# Mutating a minibinder against a bacterial four helix bundle protein

The target was a bacterial four helix bundle protein.

Target sequence: MPQSGGGNIKTYRDLVAWQKAISLAEIVYGATRDFPETERFGLVSQMRRAAVSVPANIAEGHGRGRKAEFRRFLGIARGSLFELQTHAELARRLGWLSGDSLNEVRERCHEVDAVLAGLIRAVDKWTA

Starting binder sequence: MKVYSYNLTDNLFAFLVIDDDDEEEYVTFYVVNKKGEIKEVELPKSVLEKSKEEIMEEIKKKLQ

All structures and binding outcomes described here were predicted computationally, and none came from an assay.

## Design 1: Tyr30Asn and Lys34Thr

Together, Tyr30Asn and Lys34Thr were predicted to be neutral. On the binder's third strand, Tyr30 had lain against target Arg121, Ala122 and Lys125, and the shorter asparagine reached only the first two. In the following loop, threonine still touched target Glu111 but gave up the lysine's salt bridge. New hydrogen bonds from the binder's first strand to target Gly6 and Asn8 may have offset these losses. The starting sequence remained the running best.

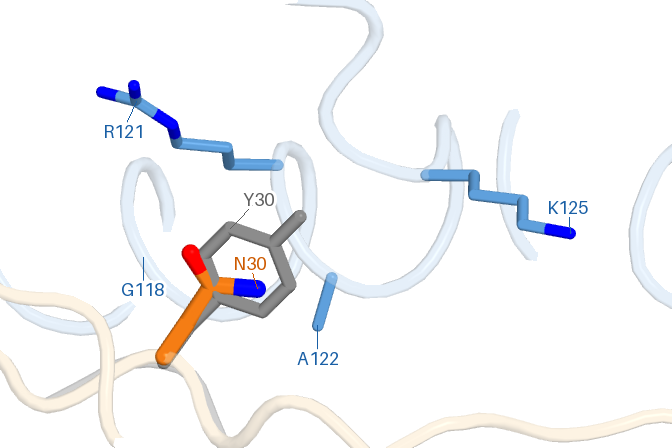
Tyr30Asn, with the old side chain in gray, the new one in orange, and target Gly118, Arg121, Ala122 and Lys125 in blue. In every panel, a dashed line is a polar contact in that particular model; only those that persist from model to model count as bonds in the text.

## Design 2: Lys2Leu and Phe15Asn

The design carrying Lys2Leu and Phe15Asn outperformed the starting binder in silico. Leucine only grazed target Asn8, where the lysine had rested. On the second strand, Phe15 had covered target Val16, Val115, Gly118 and Leu119, while asparagine kept just Leu119.

Nearby, binder Ser5 left target Ile9 for Leu15 and hydrogen bonded to the backbone of target Val16, which binder Asn7 also reached. Removing the bulky ring may have let the first strand settle more closely, although neither mutation was tested alone. Both were carried forward.

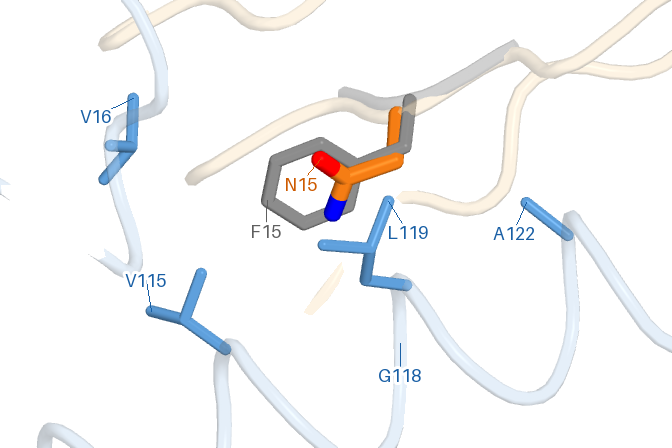
Phe15Asn among target Val16, Val115, Gly118, Leu119 and Ala122.

## Design 3: Tyr4His

Tyr4His was predicted to impair binding relative to the running best. The first-strand tyrosine had leaned on Gly7 and Asn8 in the target's N-terminal loop, whereas histidine met target Lys10. The backbone hydrogen bond between binder Val3 and target Ile9 disappeared, as did the bond from binder Tyr6 to target Gly7. This suggested that Tyr4 helped hold the flexible loop alongside the strand.

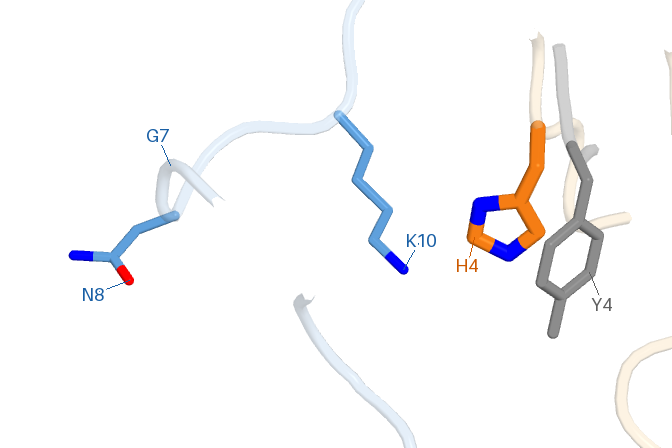
Tyr4His beside target Gly7, Asn8 and Lys10.

## Design 4: Met1Thr and Tyr4Asn

Combining Met1Thr with Tyr4Asn was computed to be highly unfavorable. Binder Met1 had nestled against target Gly65, Lys67 and Phe70, and binder Tyr4 against target Gly7 and Asn8. The mutant could not be placed reliably on the target, so its contacts were unknown. Two short polar side chains plausibly offered too little surface, but the blame could not be divided between them.

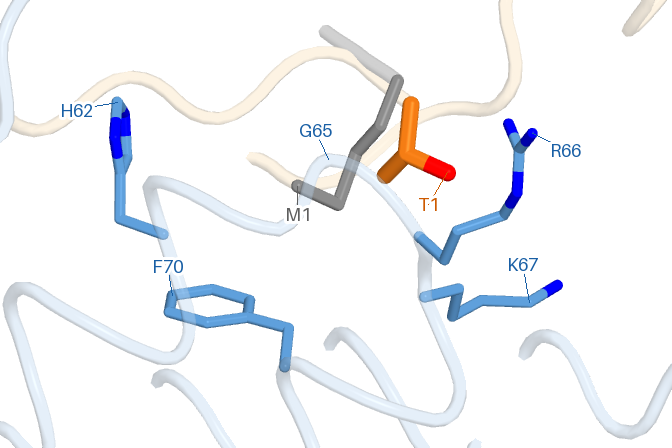
Met1Thr with target His62, Gly65, Arg66, Lys67 and Phe70.

## Design 5: Tyr6Arg

Tyr6Arg was predicted to be strongly deleterious. This first-strand tyrosine had both rested on target Gly7 and hydrogen bonded to its backbone. Arginine merely brushed target Val16, and binder Tyr4 lost target Asn8. Salt bridges from binder Lys34 to target Glu111 and from binder Lys52 to target Asp14 did not compensate. A flat ring with a hydroxyl probably suited the exposed glycine backbone better than a flexible, charged chain.

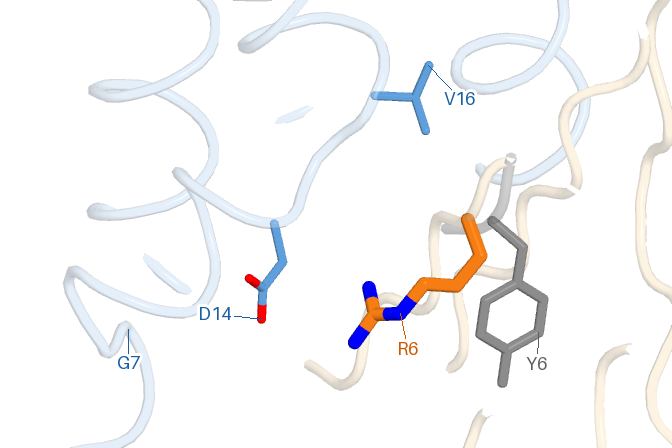
Tyr6Arg near target Gly7, Asp14 and Val16.

## Design 6: Lys34Tyr

With Lys34Tyr, the binder underperformed the running best in silico. The loop lysine had lain against target Glu111, while tyrosine made only glancing contact with target His110 and Ala114. Losing the Glu111 contact was a likelier cause than losing the charge, since threonine had preserved that contact in the neutral first design.

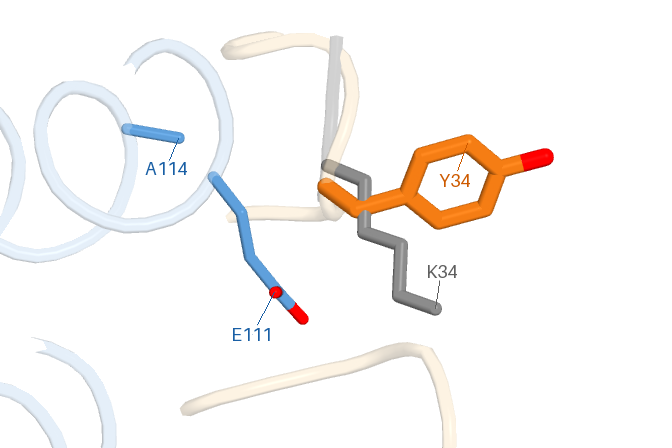
Lys34Tyr alongside target Glu111 and Ala114.

## Design 7: Tyr4Asp

Tyr4Asp was predicted to impair binding severely. Aspartate formed a salt bridge with target Lys10 in place of the ring's contacts with target Gly7 and Asn8. As with histidine, binder Val3 came away from target Ile9, and binder Tyr6 lost its hydrogen bond to target Gly7. The new charge pair was apparently worth much less than the original alignment of strand and loop.

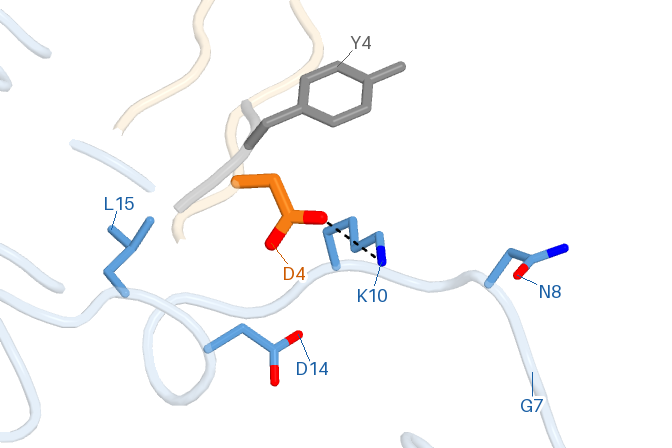
Tyr4Asp with target Gly7, Asn8, Lys10, Asp14 and Leu15.

## Design 8: Leu16Val

The conservative mutation Leu16Val was computed to be unfavorable. Either residue at this second-strand position only skimmed target Ala122, so direct contacts did not explain the result. Elsewhere, binder Val32 gained target Val115, while binder Tyr6 lost its hydrogen bond to target Gly7, hinting at an indirect effect through the binder's fold.

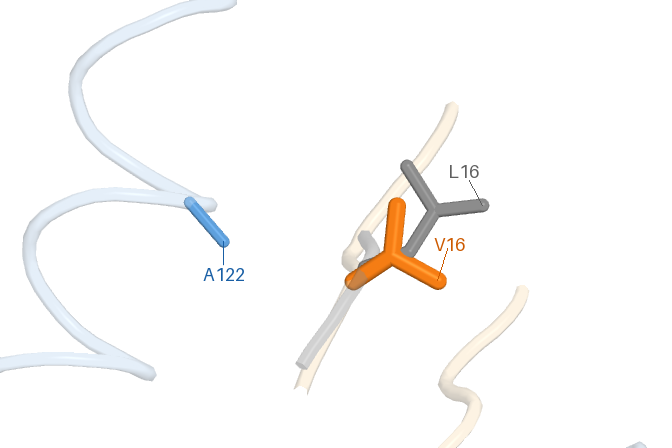
Leu16Val near target Ala122.

## Design 9: Glu49Asn

Glu49Asn was predicted to be harmless, and the running best stayed as it was. In the binder's first helix, Glu49 had shared a backbone hydrogen bond with target Gly5, whereas asparagine made only faint contact with target Ser4 and Gly5. That bond, far out on the target's loop, seemed to contribute little.

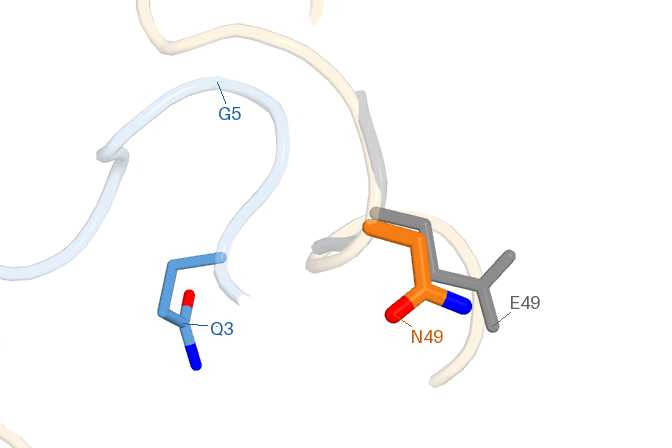
Glu49Asn beside target Gln3 and Gly5.

## Design 10: Ser5Leu

The Ser5Leu design underperformed by a wide margin in silico. Serine had touched target Leu15 and hydrogen bonded to the backbone of target Val16. Leucine lost that bond, although it kept target Leu15, reached Ile9 and paired its backbone with Gly7.

Binder Asn7, Phe13 and Glu24 also lost target Val16, Lys20 and Trp126, respectively. The site appeared to need a small hydrogen-bonding residue more than extra hydrophobic surface.

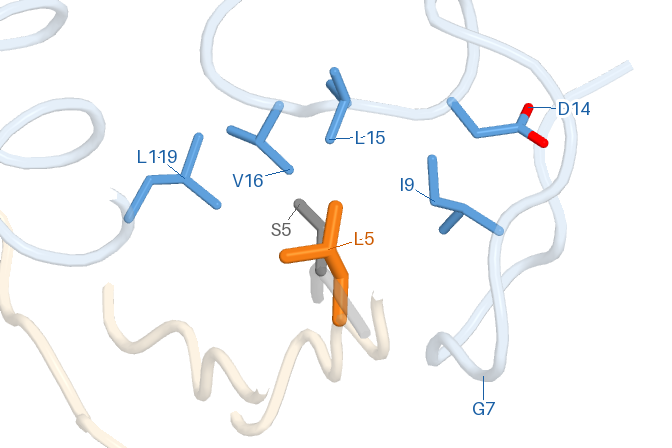
Ser5Leu among target Gly7, Ile9, Leu15 and Val16.

## Design 11: Tyr4Asn and Glu49Tyr

Pairing Tyr4Asn with Glu49Tyr was predicted to be very harmful. Asparagine left target Gly7 and Asn8 and scarcely reached Lys10, while the new tyrosine lost the backbone bond to target Gly5 and found no lasting partner. Binder Val3 and Tyr6 again lost their hydrogen bonds to the target loop. The resemblance to Tyr4His and Tyr4Asp pointed toward position 4, without ruling out a cost from Glu49Tyr.

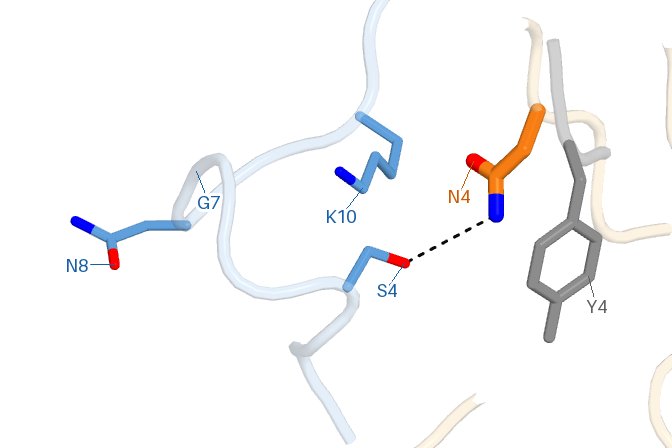
Tyr4Asn with target Ser4, Gly7, Asn8 and Lys10.

## Design 12: Asn7Gln

Asn7Gln was predicted to be beneficial and joined the running best. The first-strand asparagine had sat against target Val16, while glutamine only lightly touched target Val16 and Lys20. Binder Met1 and Val17 lost target Lys67, and binder Asp22 lost target Trp126, so these contacts did not account for the gain. Later models showed binder Gln7 hydrogen bonding to target Lys20, making the amide's longer reach one possible reason.

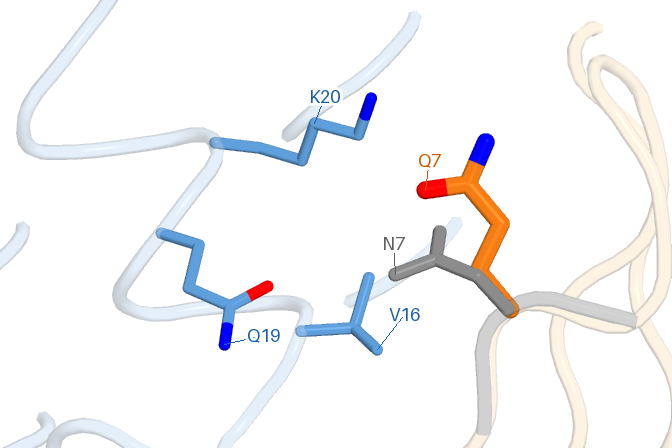
Asn7Gln near target Val16, Gln19 and Lys20.

## Design 13: Val32Thr

Val32Thr was predicted to improve binding and was carried forward. On the third strand, valine had contacted target Ala114 and Gly118. Threonine stayed against Ala114 and added a hydrogen bond to its backbone. Binder Phe13 exchanged target Lys20 for Glu111, and binder Tyr30 and Ile38 picked up target Gly118 and Ala117, respectively.

Threonine has nearly valine's shape, with a hydroxyl replacing a methyl. That probably suited a stretch of target helix whose small side chains left the backbone accessible.

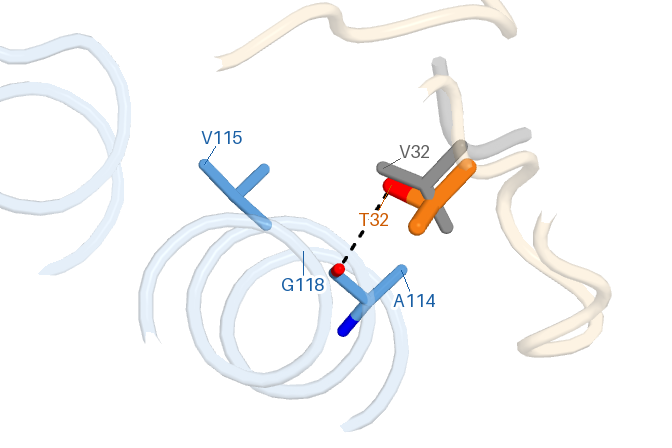
Val32Thr beside target Ala114, Val115 and Gly118.

## Design 14: Ser5Tyr

Against the new running best, Ser5Tyr was computed to be strongly unfavorable. Tyrosine leaned on target Val16 and made a backbone bond with target Gly7, but serine's contact with target Leu15 and its bond to Val16 were gone. The binder shifted on the target, and its Tyr6 and Gln7 lost their hydrogen bonds to target Gly7 and Lys20. Like leucine, the ring seemed too large for the existing arrangement.

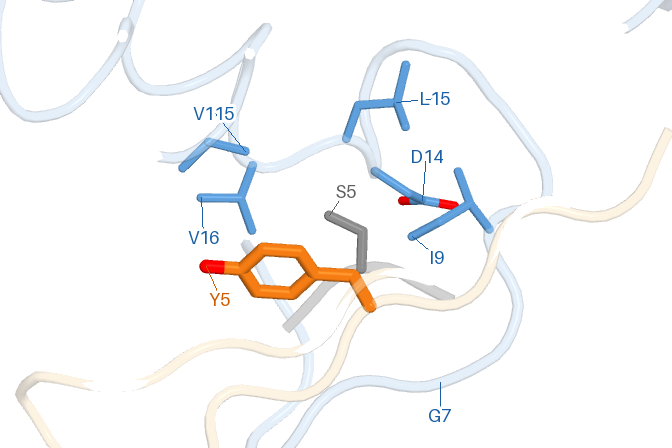
Ser5Tyr among target Gly7, Ile9, Leu15 and Val16.

## Design 15: Tyr6Gln and Ile55Arg

Tyr6Gln and Ile55Arg together were predicted to be highly deleterious. Glutamine gave up the tyrosine's ring contact and hydrogen bond with target Gly7 and only grazed target Val16. In the binder's second helix, Ile55 had lightly touched that same glycine, and arginine held no consistent contact. Losing the tyrosine could have been enough, judging from Tyr6Arg, but the two mutations were not separated.

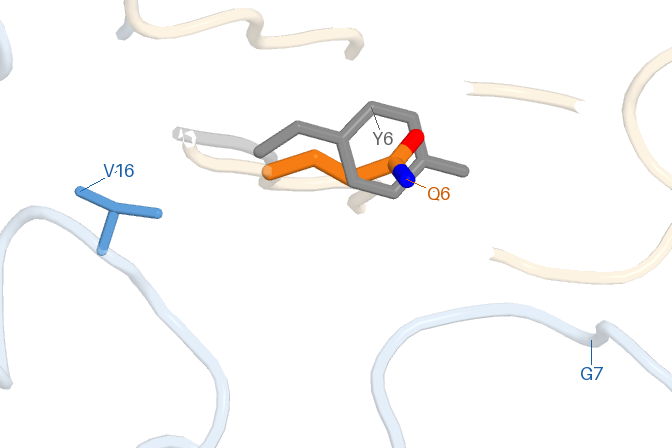
Tyr6Gln with target Gly7 and Val16.

## Design 16: Tyr30Phe and Pro44Leu

The combination of Tyr30Phe and Pro44Leu was predicted to be neutral and was not kept. Phenylalanine reproduced the tyrosine's contacts with target Gly118, Arg121, Ala122 and Lys125, suggesting that the hydroxyl was dispensable here. Position 44, on the binder's fourth strand, had no stable contact with the target as either proline or leucine.

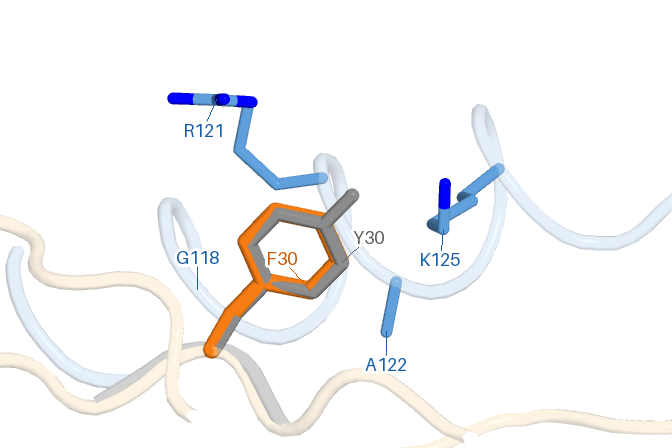
Tyr30Phe alongside target Gly118, Arg121, Ala122 and Lys125.

## Design 17: Leu16Ile

Leu16Ile markedly underperformed the running best in silico. Contact with target Ala122 was marginal before and after, which left so large an effect unexplained. However, binder Tyr6 moved its hydrogen bond from target Gly7 to Gly6, and binder Met1 traded target Trp126 for Lys67. Isoleucine and valine both branch at the beta carbon, so both may have disturbed the internal packing that positioned the binder's first strand.

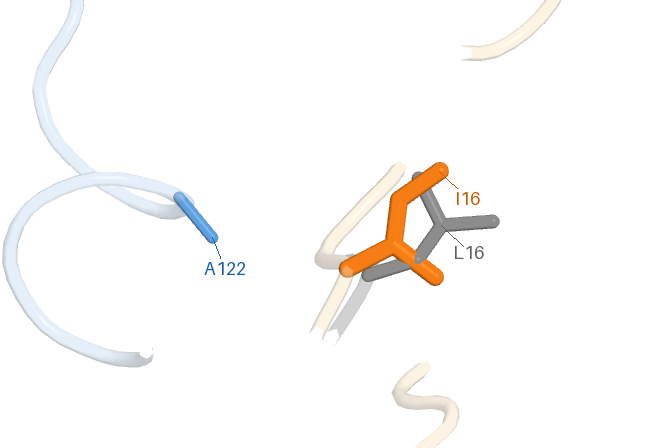
Leu16Ile next to target Ala122.

## Design 18: Glu40Gln

Glu40Gln was predicted to be harmful. The fourth-strand glutamate had formed a salt bridge with target Arg121, whereas glutamine made no persistent contact. Binder Met1, Val17 and Asp19 also let go of target Trp126. Because the two side chains are close in size, the missing negative charge was the likely cause.

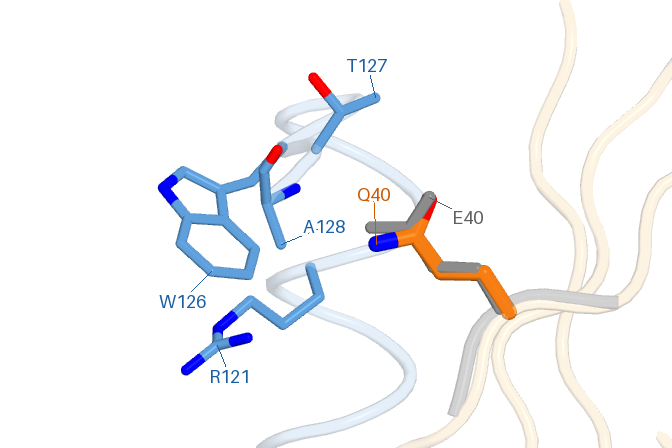
Glu40Gln with target Arg121, Trp126, Thr127 and Ala128.

## Design 19: Asp20Val

Asp20Val was computed to be unfavorable. This loop aspartate had only brushed target Met1, and valine had no regular partner. Binder Asp19 lost its hydrogen bond to target Trp126, and binder Lys34 its salt bridge to target Glu111. A branched hydrophobic residue may have reshaped the acidic loop, though the position's own contacts gave no explanation.

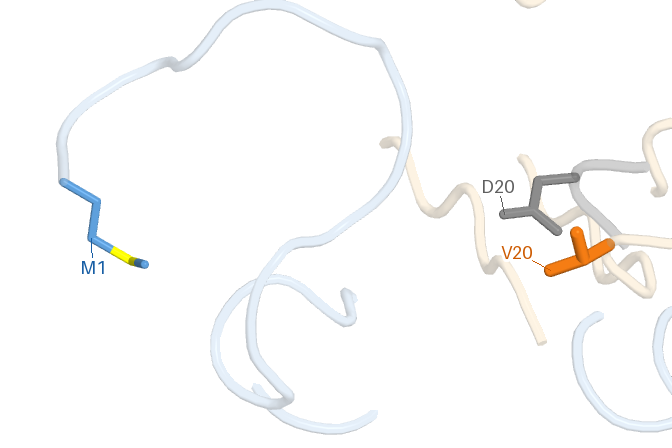
Asp20Val near target Met1.

## The overall best and what this target wanted

The overall best was design 13, which carried Lys2Leu, Asn7Gln, Phe15Asn and Val32Thr. It far outperformed the starting binder in silico, and its interface was modelled with confidence.

Final binder sequence: MLVYSYQLTDNLFANLVIDDDDEEEYVTFYVTNKKGEIKEVELPKSVLEKSKEEIMEEIKKKLQ

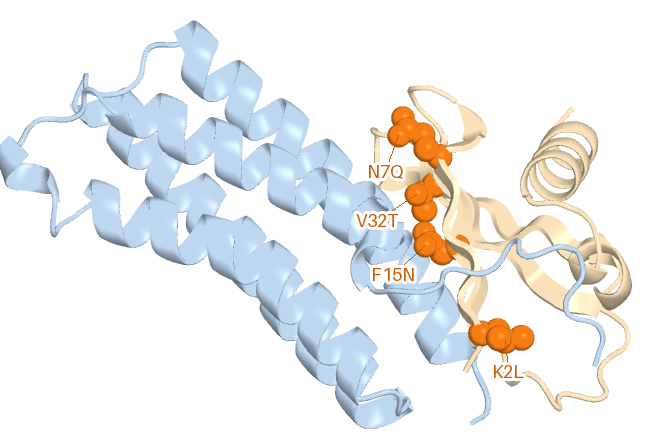
The final complex, with the target in pale blue, the binder in pale orange and the side chains that differ from the start as orange spheres.

The predictions favored a first strand that held the target's glycine-rich loop in place. On the binder, that meant Val3 pairing with the backbone of target Ile9, tyrosines at positions 4 and 6 along target Gly7 and Asn8, a small serine at 5 bonding to target Val16, and glutamine at 7 reaching target Lys20.

Along the target's C-terminal helix, they favored threonine at binder position 32 and asparagine at 15, the latter tested only together with Lys2Leu. They also preferred an acid at 40 for target Arg121 and a residue at 34, such as lysine, that stayed against target Glu111. Binder position 30 accepted either tyrosine or phenylalanine.

The changes to avoid, by these predictions, were polar or charged replacements for binder Tyr4 and Tyr6, bulk at position 5, beta-branched residues at 16, valine at 20, tyrosine at 34 and loss of the charge at 40. New salt bridges did not make up for disrupting the first strand's modelled hold on the target loop.